# Mutating a nanobody against ribosome-binding factor A

The target is ribosome-binding factor A from Pseudomonadota: MPKDYSRTQRVADQIQRELAVLIETEVKDPRVGRITITGVEVTRDYSHAKIYYTSLGNKEDRVAIEEGLQHASGFLRSQLSSRIRLRVIPQLHFIYDESVERGLYLSQLIDKATGKI

The starting nanobody, numbered sequentially along its chain, is: QVQLVESGGGLVQPGGSLRLSCAASGFIFRLHDINWVRQPPGKGLEWVSDILGGTGFATYADSVEGRFTIIRDNDKKMVYLQMTSLKTEDTAVYYCARGPFRRNLPNALPSLQYEGQGTQVTVSS

This is the structural model for those sequences.
């Protein structure tokens, strides 16, 4: 297996750690409430990063959270450049991690099929 | 109620082109990632492509990169898969699935949300 695969994973892990700190300490946009970074994936050329997140807040605020993260994305990318020594800092794409919602949805389907609701 | 309806499949010759469609309803379409996933005859699911909500950033499996293009239209709540230079290996039932595709997770494909019957693509001379 190519060593590039292992290197992209290490860069993704570093981005995850640094972004978690930056979002907690430096992002003051009230639309960005309490979010948790659940994973990062980086393209092979390091030009793009998928940033998976979840939120403890009201699910109806998802639009506002996305808008706040999009507003902050340039600032966050700039801050990463000071913290991570990469030739190219990837463009950030924030993706809501639906795994909790998917688990709840499946539970509701089972309940409906069994007559509980 | 989430709905995803695939269409546009058919029989084509190798080297041909085809455009698949996925009609979505029952959720805030622009916020959600949409994937194309295929199942070749007698084989398991194979991820093909995704397109993110928000930014519209698209990614592709190595086997289709350069030949397939995923497109979303948020106004019409549609996702398309434009396929060109089709090969016999592309023969499969193609599904549209909602959710983030996390390549590093062992259950990434089964965890996506499948609501449609799929659309058959057959590439044969």
């Amino acid at each position: 297996m190519p060593k590039d695969y292992s290197r992209t994973q290490r860069v993704a892990d570093q981005i995850q750690r640094e972004l978690a700190v930056l979002i907690e300490t430096e992002v003051k946009d009230p639309r960005v409430g309490r979010i948790t970074i659940t994973g990062v994936e980086v393209t092979r050329d390091y030009s793009h990063a998928k940033i998976y997140y979840t939120s403890l807040g009201n699910k109806e605020d998802r639009v506002a959270i996305e808008e706040g993260l999009q507003h902050a994305s340039g600032f966050l990318r700039s801050q990463l450049s000071s913290r991570i020594r990469l030739r190219v800092i990837p463009q950030l794409h924030f993706i809501y991690d639906e795994s909790v919602e998917r688990g709840l949805y499946l539970s509701q389907l089972i309940d409906k099929a069994t007559g509980k609701i | 109620q989430v709905q995803l309806v695939e269409s546009g499949g058919g029989l084509v010759q190798p080297g041909g082109s085809l455009r698949l469609s996925c009609a979505a309803s029952g959720f805030i379409f622009r916020l959600h990632d949409i994937n194309w996933v295929r199942q070749p005859p007698g084989k398991g699911l194979e991820w093909v492509s995704d397109i993110l909500g928000g930014t519209g950033f698209a990614t592709y499996a190595d086997s289709v990169e350069g030949r397939f293009t995923i497109i979303r239209d948020n106004d019409k709540k549609m996702v398309y898969l434009q396929m060109t230079s089709l090969k016999t290996e592309d023969t499969a039932v193609y599904y549209c699935a909602r959710g983030p595709f996390r390549r590093n997770l062992p259950n990434a494909l089964p965890s996506l949300q499948y609501e449609g019957q799929g659309t058959q693509v057959t590439v044969s001379s």

All structures and binding outcomes here come from computational prediction, not measurement.

## Arg102Tyr

Binder Arg102 forms a salt bridge with target Asp97, hydrogen-bonds to the Thr38 backbone and rests against Tyr52. What happens when tyrosine replaces it?

Predicted affinity is far lower, and the starting design remains the parent. The mutant cannot be placed reliably on the target, perhaps because this interface depends on arginine's polar contacts.

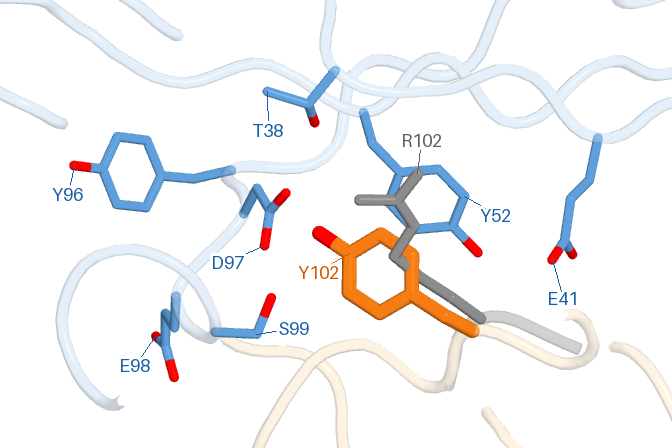
Arg102Tyr, with the old side chain gray and the new one orange, is shown with target Thr38, Tyr52 and Asp97 in blue. The close-ups each come from a single predicted structure, whose polar contacts are dashed; a bond that most other predictions lack is treated as absent in the text.

## Leu52Phe + Arg102Tyr

Binder Leu52 lies against target Lys50, His93 and Ile95, while binder Arg102 reaches Thr38, Tyr52 and Asp97. What if Leu52Phe accompanies Arg102Tyr?

The pair is predicted to boost binding and becomes the parent. Phe52 keeps leucine's partners, and Tyr102 meets target Gly39 and Tyr52. Binder Arg30 gains a salt bridge to target Glu66, and binder Leu31 a backbone hydrogen bond to Tyr96, though some contacts with target Glu98 disappear. Phe52 evidently makes Tyr102 workable, possibly by filling its own site more fully.

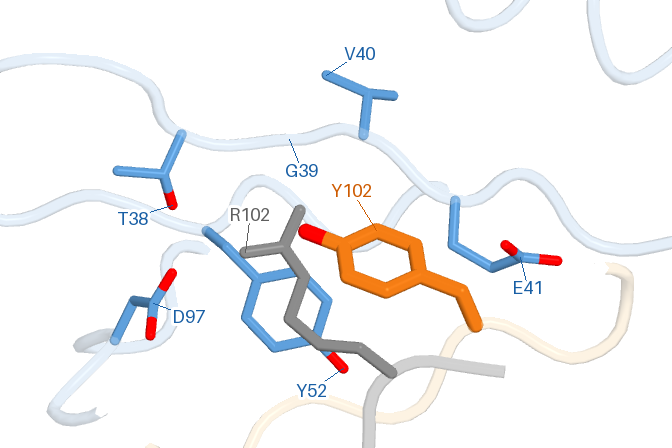
Arg102Tyr is shown with target Thr38, Gly39, Tyr52 and Asp97.

## Asn104His

Binder Asn104 only grazes target Tyr5, Thr8 and Glu41. How does histidine fare there?

It is predicted to diminish binding sharply and is dropped. No dependable binding arrangement emerges, so contacts cannot explain the loss, though the ring may be too bulky.

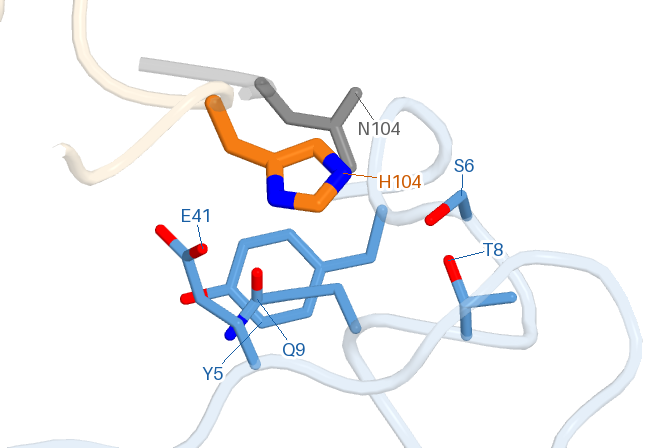
Asn104His is shown with target Tyr5, Thr8, Gln9 and Glu41.

## Arg98His

Binder Arg98 lies along target Glu98. What does histidine do in its place?

Predicted affinity is lower, so arginine stays. His98 hardly reaches the glutamate, and the nanobody shifts, gaining polar contacts elsewhere but losing backbone hydrogen bonds from its Phe101 and Ser111. Histidine, short and mostly neutral, probably suits this acidic partner less well.

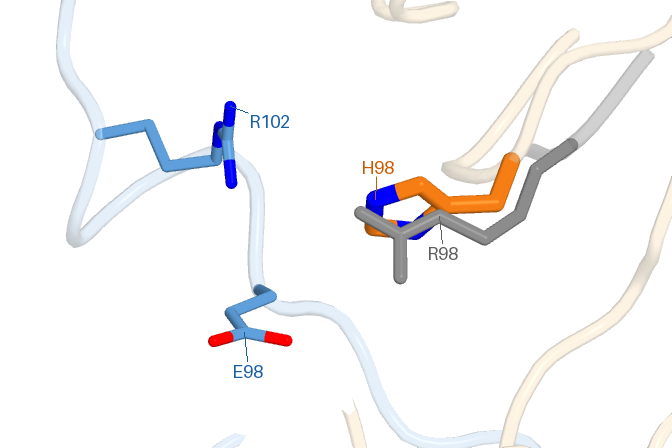
Arg98His is shown with target Glu98 and Arg102.

## Asp33Leu

Binder Asp33 forms a salt bridge with target Lys50, hydrogen-bonds to Tyr52 and touches both Tyr52 and Ile95. What follows from making it leucine?

Predicted affinity is higher, and this mutant becomes the parent. Leu33 gives up the polar bonds but still packs against Tyr52 and Ile95. Target Lys50 exchanges binder Phe52 and Phe101 for Phe57 and Thr59, while Phe52 picks up target Phe94. The largely hydrophobic patch probably prefers leucine to a charge that must shed water.

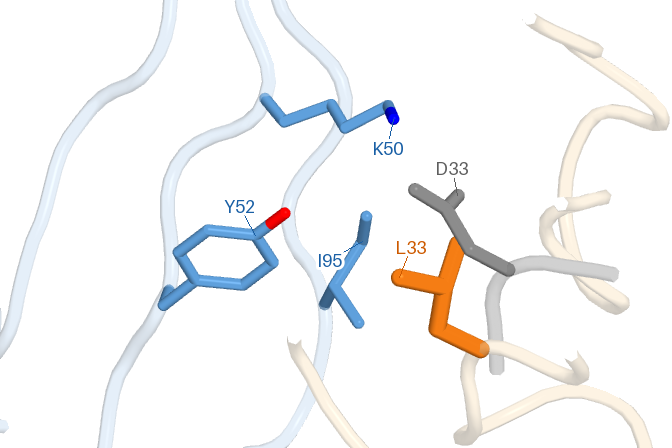
Asp33Leu is shown with target Lys50, Tyr52 and Ile95.

## Leu33Phe + Leu109Asn

Binder Leu33 sits on target Tyr52 and Ile95, whereas binder Leu109 has no lasting partner on the target. What if they become phenylalanine and asparagine, respectively?

Together they are predicted to diminish binding greatly, and neither is kept. The mutant yields no trustworthy complex. Crowding at position 33 is plausible, but either mutation could be responsible.

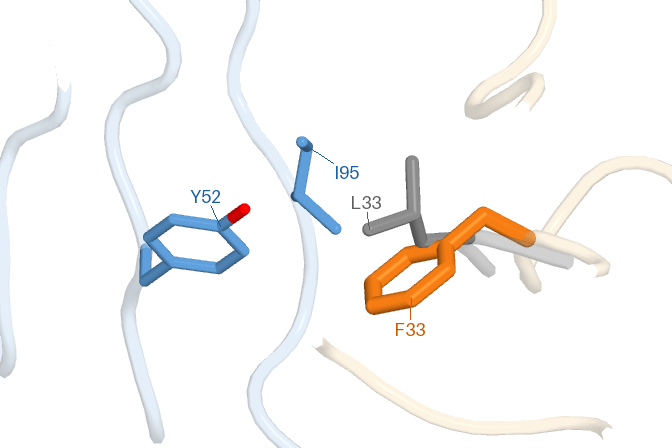
Leu33Phe is shown with target Tyr52 and Ile95.

## Leu109Ile

Binder Leu109 makes no consistent contact with the target. How does its isomer isoleucine compare?

Predicted affinity is about the same, and the parent stands. Ile109 also stays clear of the target, which may explain the tolerance. Binder Ile28 gains a contact with target Lys59, without evident benefit.

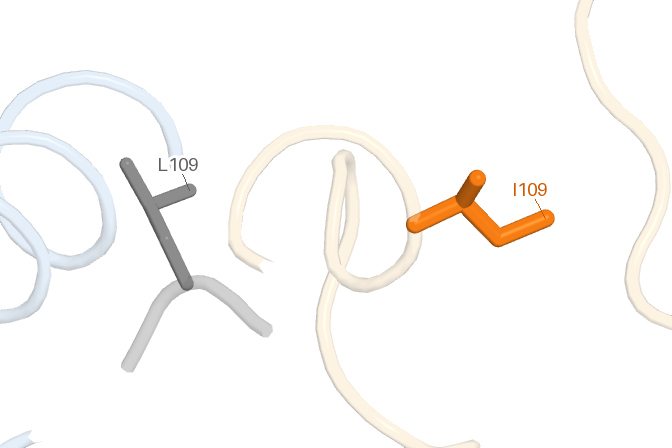
Leu109Ile is shown with the parent laid onto the mutant's pose and no target residue near enough to draw.

## Pro100Val

Binder Pro100 nestles against target Tyr52 and Asp97. What comes of exchanging it for valine?

Predicted binding is essentially unchanged, and proline is retained. Val100 touches the same residues, suggesting that a small nonpolar side chain suffices without proline's ring.

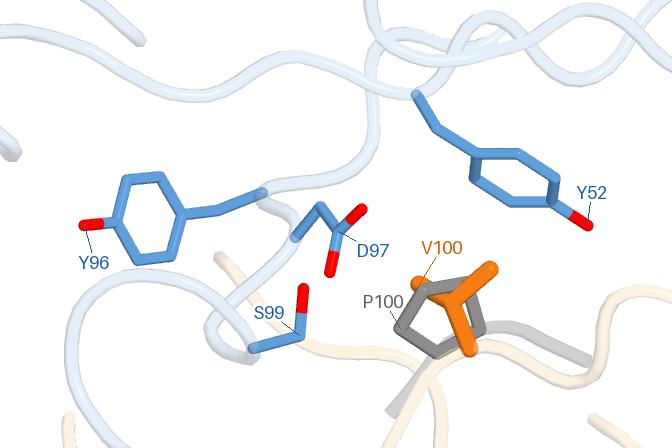
Pro100Val is shown with target Tyr52 and Asp97.

## Phe57Tyr + Leu109Pro

Binder Phe57 contacts target Thr43, His48, Lys50 and His93, while binder Leu109 lacks a steady contact. How do tyrosine at 57 and proline at 109 affect binding?

Predicted affinity is lower, and the pair is set aside. Tyr57 loses Thr43 but keeps the other partners, and Pro109 does not engage the target. The hydroxyl may fit poorly, or proline may strain its loop; this mutant cannot separate the two.

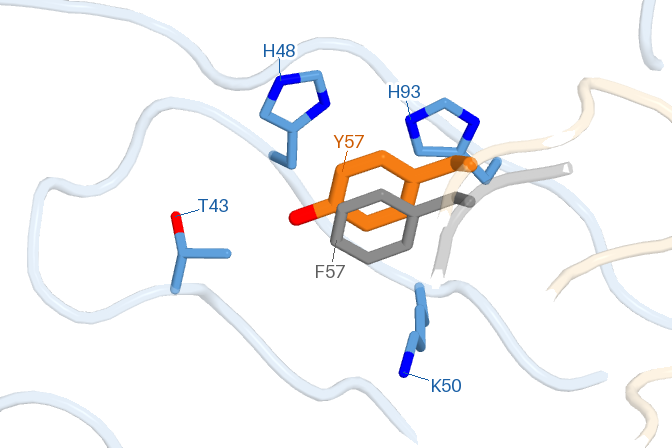
Phe57Tyr is shown with target Thr43, His48, Lys50 and His93.

## Asp50Phe

Binder Asp50 forms a salt bridge with target Lys50. What happens with phenylalanine here?

Predicted affinity is much lower, so aspartate stays. The mutant's placement is uncertain. Removing the lysine's countercharge and adding a bulky ring are both plausible causes.

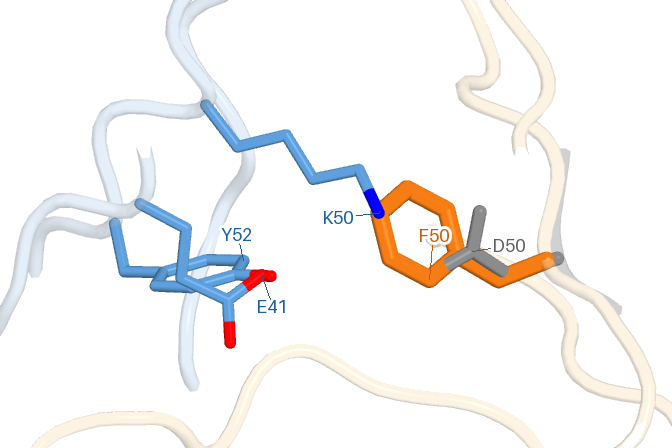
Asp50Phe is shown laid onto the parent's pose, with target Glu41, Lys50 and Tyr52.

## Arg30Ile

Binder Arg30 leans on target Glu66 and pairs with its charge. What does isoleucine change?

Predicted affinity holds roughly level, and the parent is kept. Ile30 has no stable target contact, binder Phe52 loses target His93, and binder Ile28 gains target Val63. The salt bridge seems dispensable, or the new packing may offset its loss.

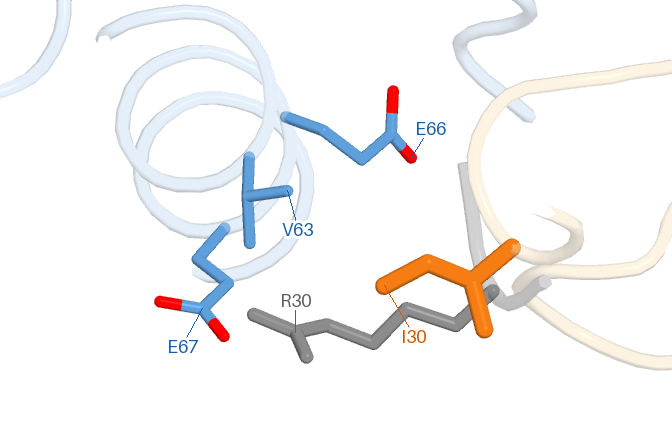
Arg30Ile is shown with target Val63, Glu66 and Glu67.

## Arg98Lys

In the current parent, binder Arg98 both packs against target Glu98 and forms a salt bridge with it. How does lysine compare?

It is predicted to diminish binding and is not adopted. Lys98 preserves the salt bridge but loses the packing. Charge alone appears insufficient, and arginine's broad, flat tip probably fits better.

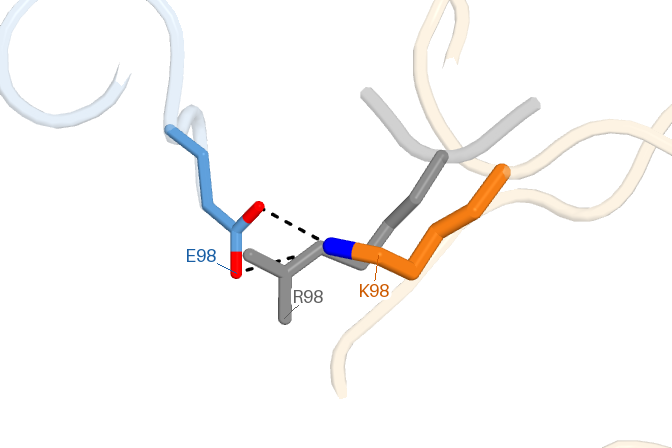
Arg98Lys is shown with target Glu98.

## Leu31Tyr

Binder Leu31 rests on Arg62 and Glu66 in a target helix, and its backbone hydrogen-bonds to that of target Tyr96. What is the effect of tyrosine?

Predicted affinity is far lower, and leucine remains. Tyr31 meets target Val63 and Glu66, losing Arg62 and the backbone bond. The larger ring may pry the two backbones apart.

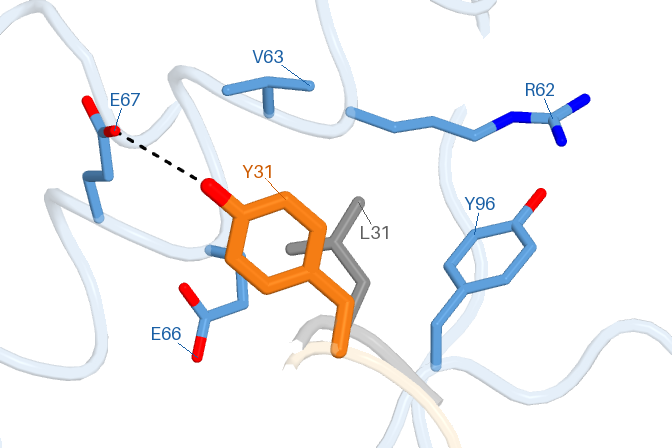
Leu31Tyr is shown with target Arg62, Val63, Glu66 and Tyr96.

## Asn107Asp

Binder Asn107 has no persistent contact with the target. What if it becomes aspartate?

The mutation is predicted to boost binding and is carried into the new parent. Asp107 has no regular target partner either, so the contacts do not explain the gain. An effect on loop shape or overall charge is possible.

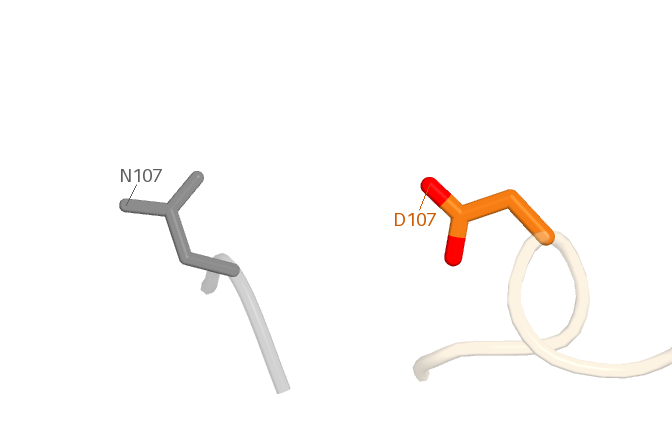
Asn107Asp is shown with the earlier binder laid onto the mutant's pose and no target residue within drawing range.

## Arg98Asn

Binder Arg98 still engages target Glu98 through packing and charge. How does asparagine fare?

It is predicted to diminish binding steeply and is discarded. Asn98 merely brushes target Glu98 and Arg102, and binder His32, Phe101 and Tyr102 each lose a contact, though Tyr102 gains a bond to target Asp97. Taken with histidine and lysine, this suggests that both arginine's shape and its charge matter.

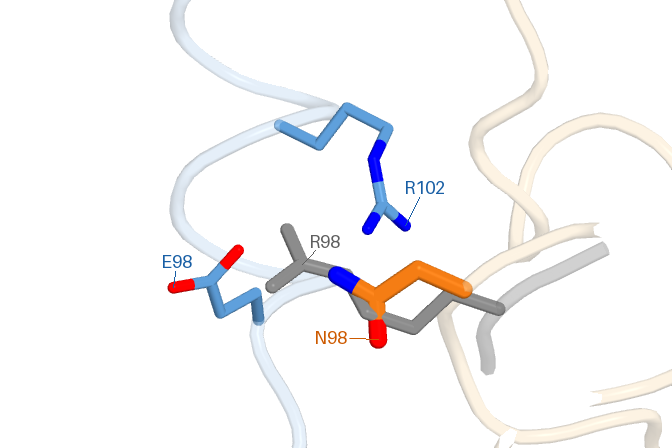
Arg98Asn is shown with target Glu98 and Arg102.

## Leu31Gly

Binder Leu31 touches target Arg62 and Glu66 and shares a backbone bond with Tyr96. What happens when glycine removes its side chain?

Predicted affinity is much lower, leaving the parent in place. Gly31 keeps the backbone bond but loses the helix contacts. The nanobody moves, giving up contacts with target Tyr52 and Gly39. Leucine seems sized to allow both packing and the backbone bond, which neither glycine nor tyrosine manages.

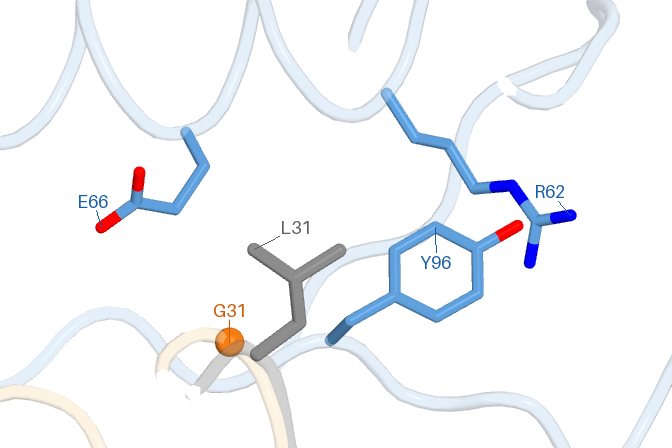
Leu31Gly is shown with target Arg62, Glu66 and Tyr96.

## Tyr102Ile

Binder Tyr102 covers target Gly39 and Tyr52. What does isoleucine do there?

It is predicted to diminish binding, so tyrosine stays. Ile102 keeps Tyr52 but misses Gly39, and binder Phe101 and Arg103 lose their backbone bonds to target Tyr52 and Glu41. New hydrogen bonds to target Glu98 apparently do not compensate. A flat ring probably suits the strand surface that glycine leaves open.

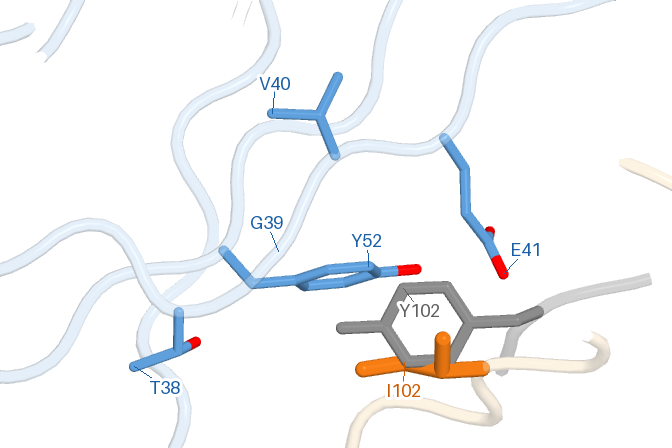
Tyr102Ile is shown with target Gly39, Glu41 and Tyr52.

## His32Val + Phe52Ile

Binder His32 contacts target Tyr96 and Glu98, and binder Phe52 spans target His93, Phe94 and Ile95. What if they become valine and isoleucine, respectively?

Predicted affinity is far lower, and neither mutation is kept. Val32 loses Tyr96 and Ile52 loses Phe94. The nanobody shifts, shedding backbone bonds and bringing its Arg98 near the like-charged target Arg102. Losing either ring, or both, could account for this.

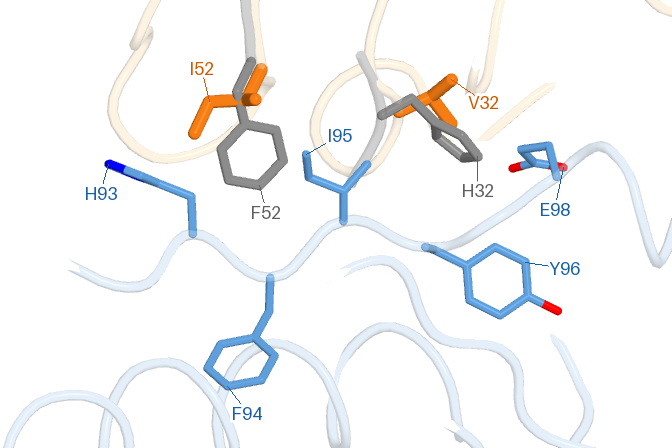
His32Val + Phe52Ile is shown with target His93, Phe94, Ile95, Tyr96 and Glu98.

## The resulting design

Which design comes out best?

It carries Asp33Leu + Leu52Phe + Arg102Tyr + Asn107Asp. Its predicted affinity is far higher than the starting nanobody's, and its interface is modelled with confidence.

Its sequence is: QVQLVESGGGLVQPGGSLRLSCAASGFIFRLHLINWVRQPPGKGLEWVSDIFGGTGFATYADSVEGRFTIIRDNDKKMVYLQMTSLKTEDTAVYYCARGPFYRNLPDALPSLQYEGQGTQVTVSS

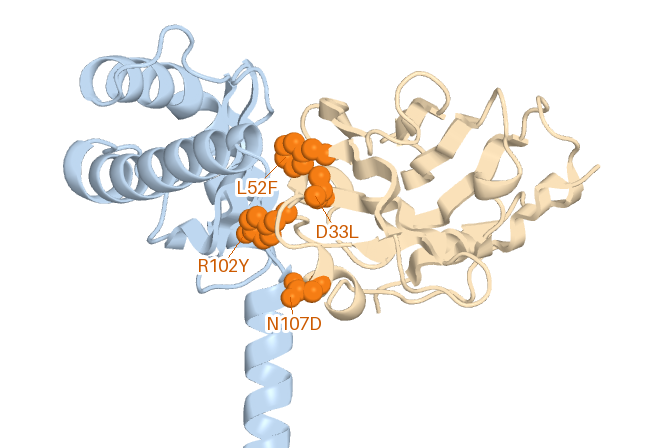
The whole final complex is shown with the target pale blue, the binder pale orange and the side chains that differ from the start as orange spheres.

## What does this target want from a binder?

The predictions favor hydrophobic and aromatic side chains over the target's strands: binder Leu33 on Tyr52 and Ile95, Phe52 along His93 to Ile95, and Tyr102, when paired with Phe52, over Gly39 and Tyr52. They also favor two charge pairs, binder Asp50 with target Lys50 and binder Arg98 with target Glu98, plus a medium-sized Leu31 against the target helix. Binder Asp107 is preferred for unclear reasons. Binder His32 and Phe57 look worth keeping, though each is changed only in a double mutant.

Binder positions 30, 100 and 109 tolerate the branched nonpolar replacements tried. The predictions argue against glycine or tyrosine at 31, phenylalanine at 50, isoleucine at 102, histidine at 104 and anything shorter than arginine at 98, even lysine.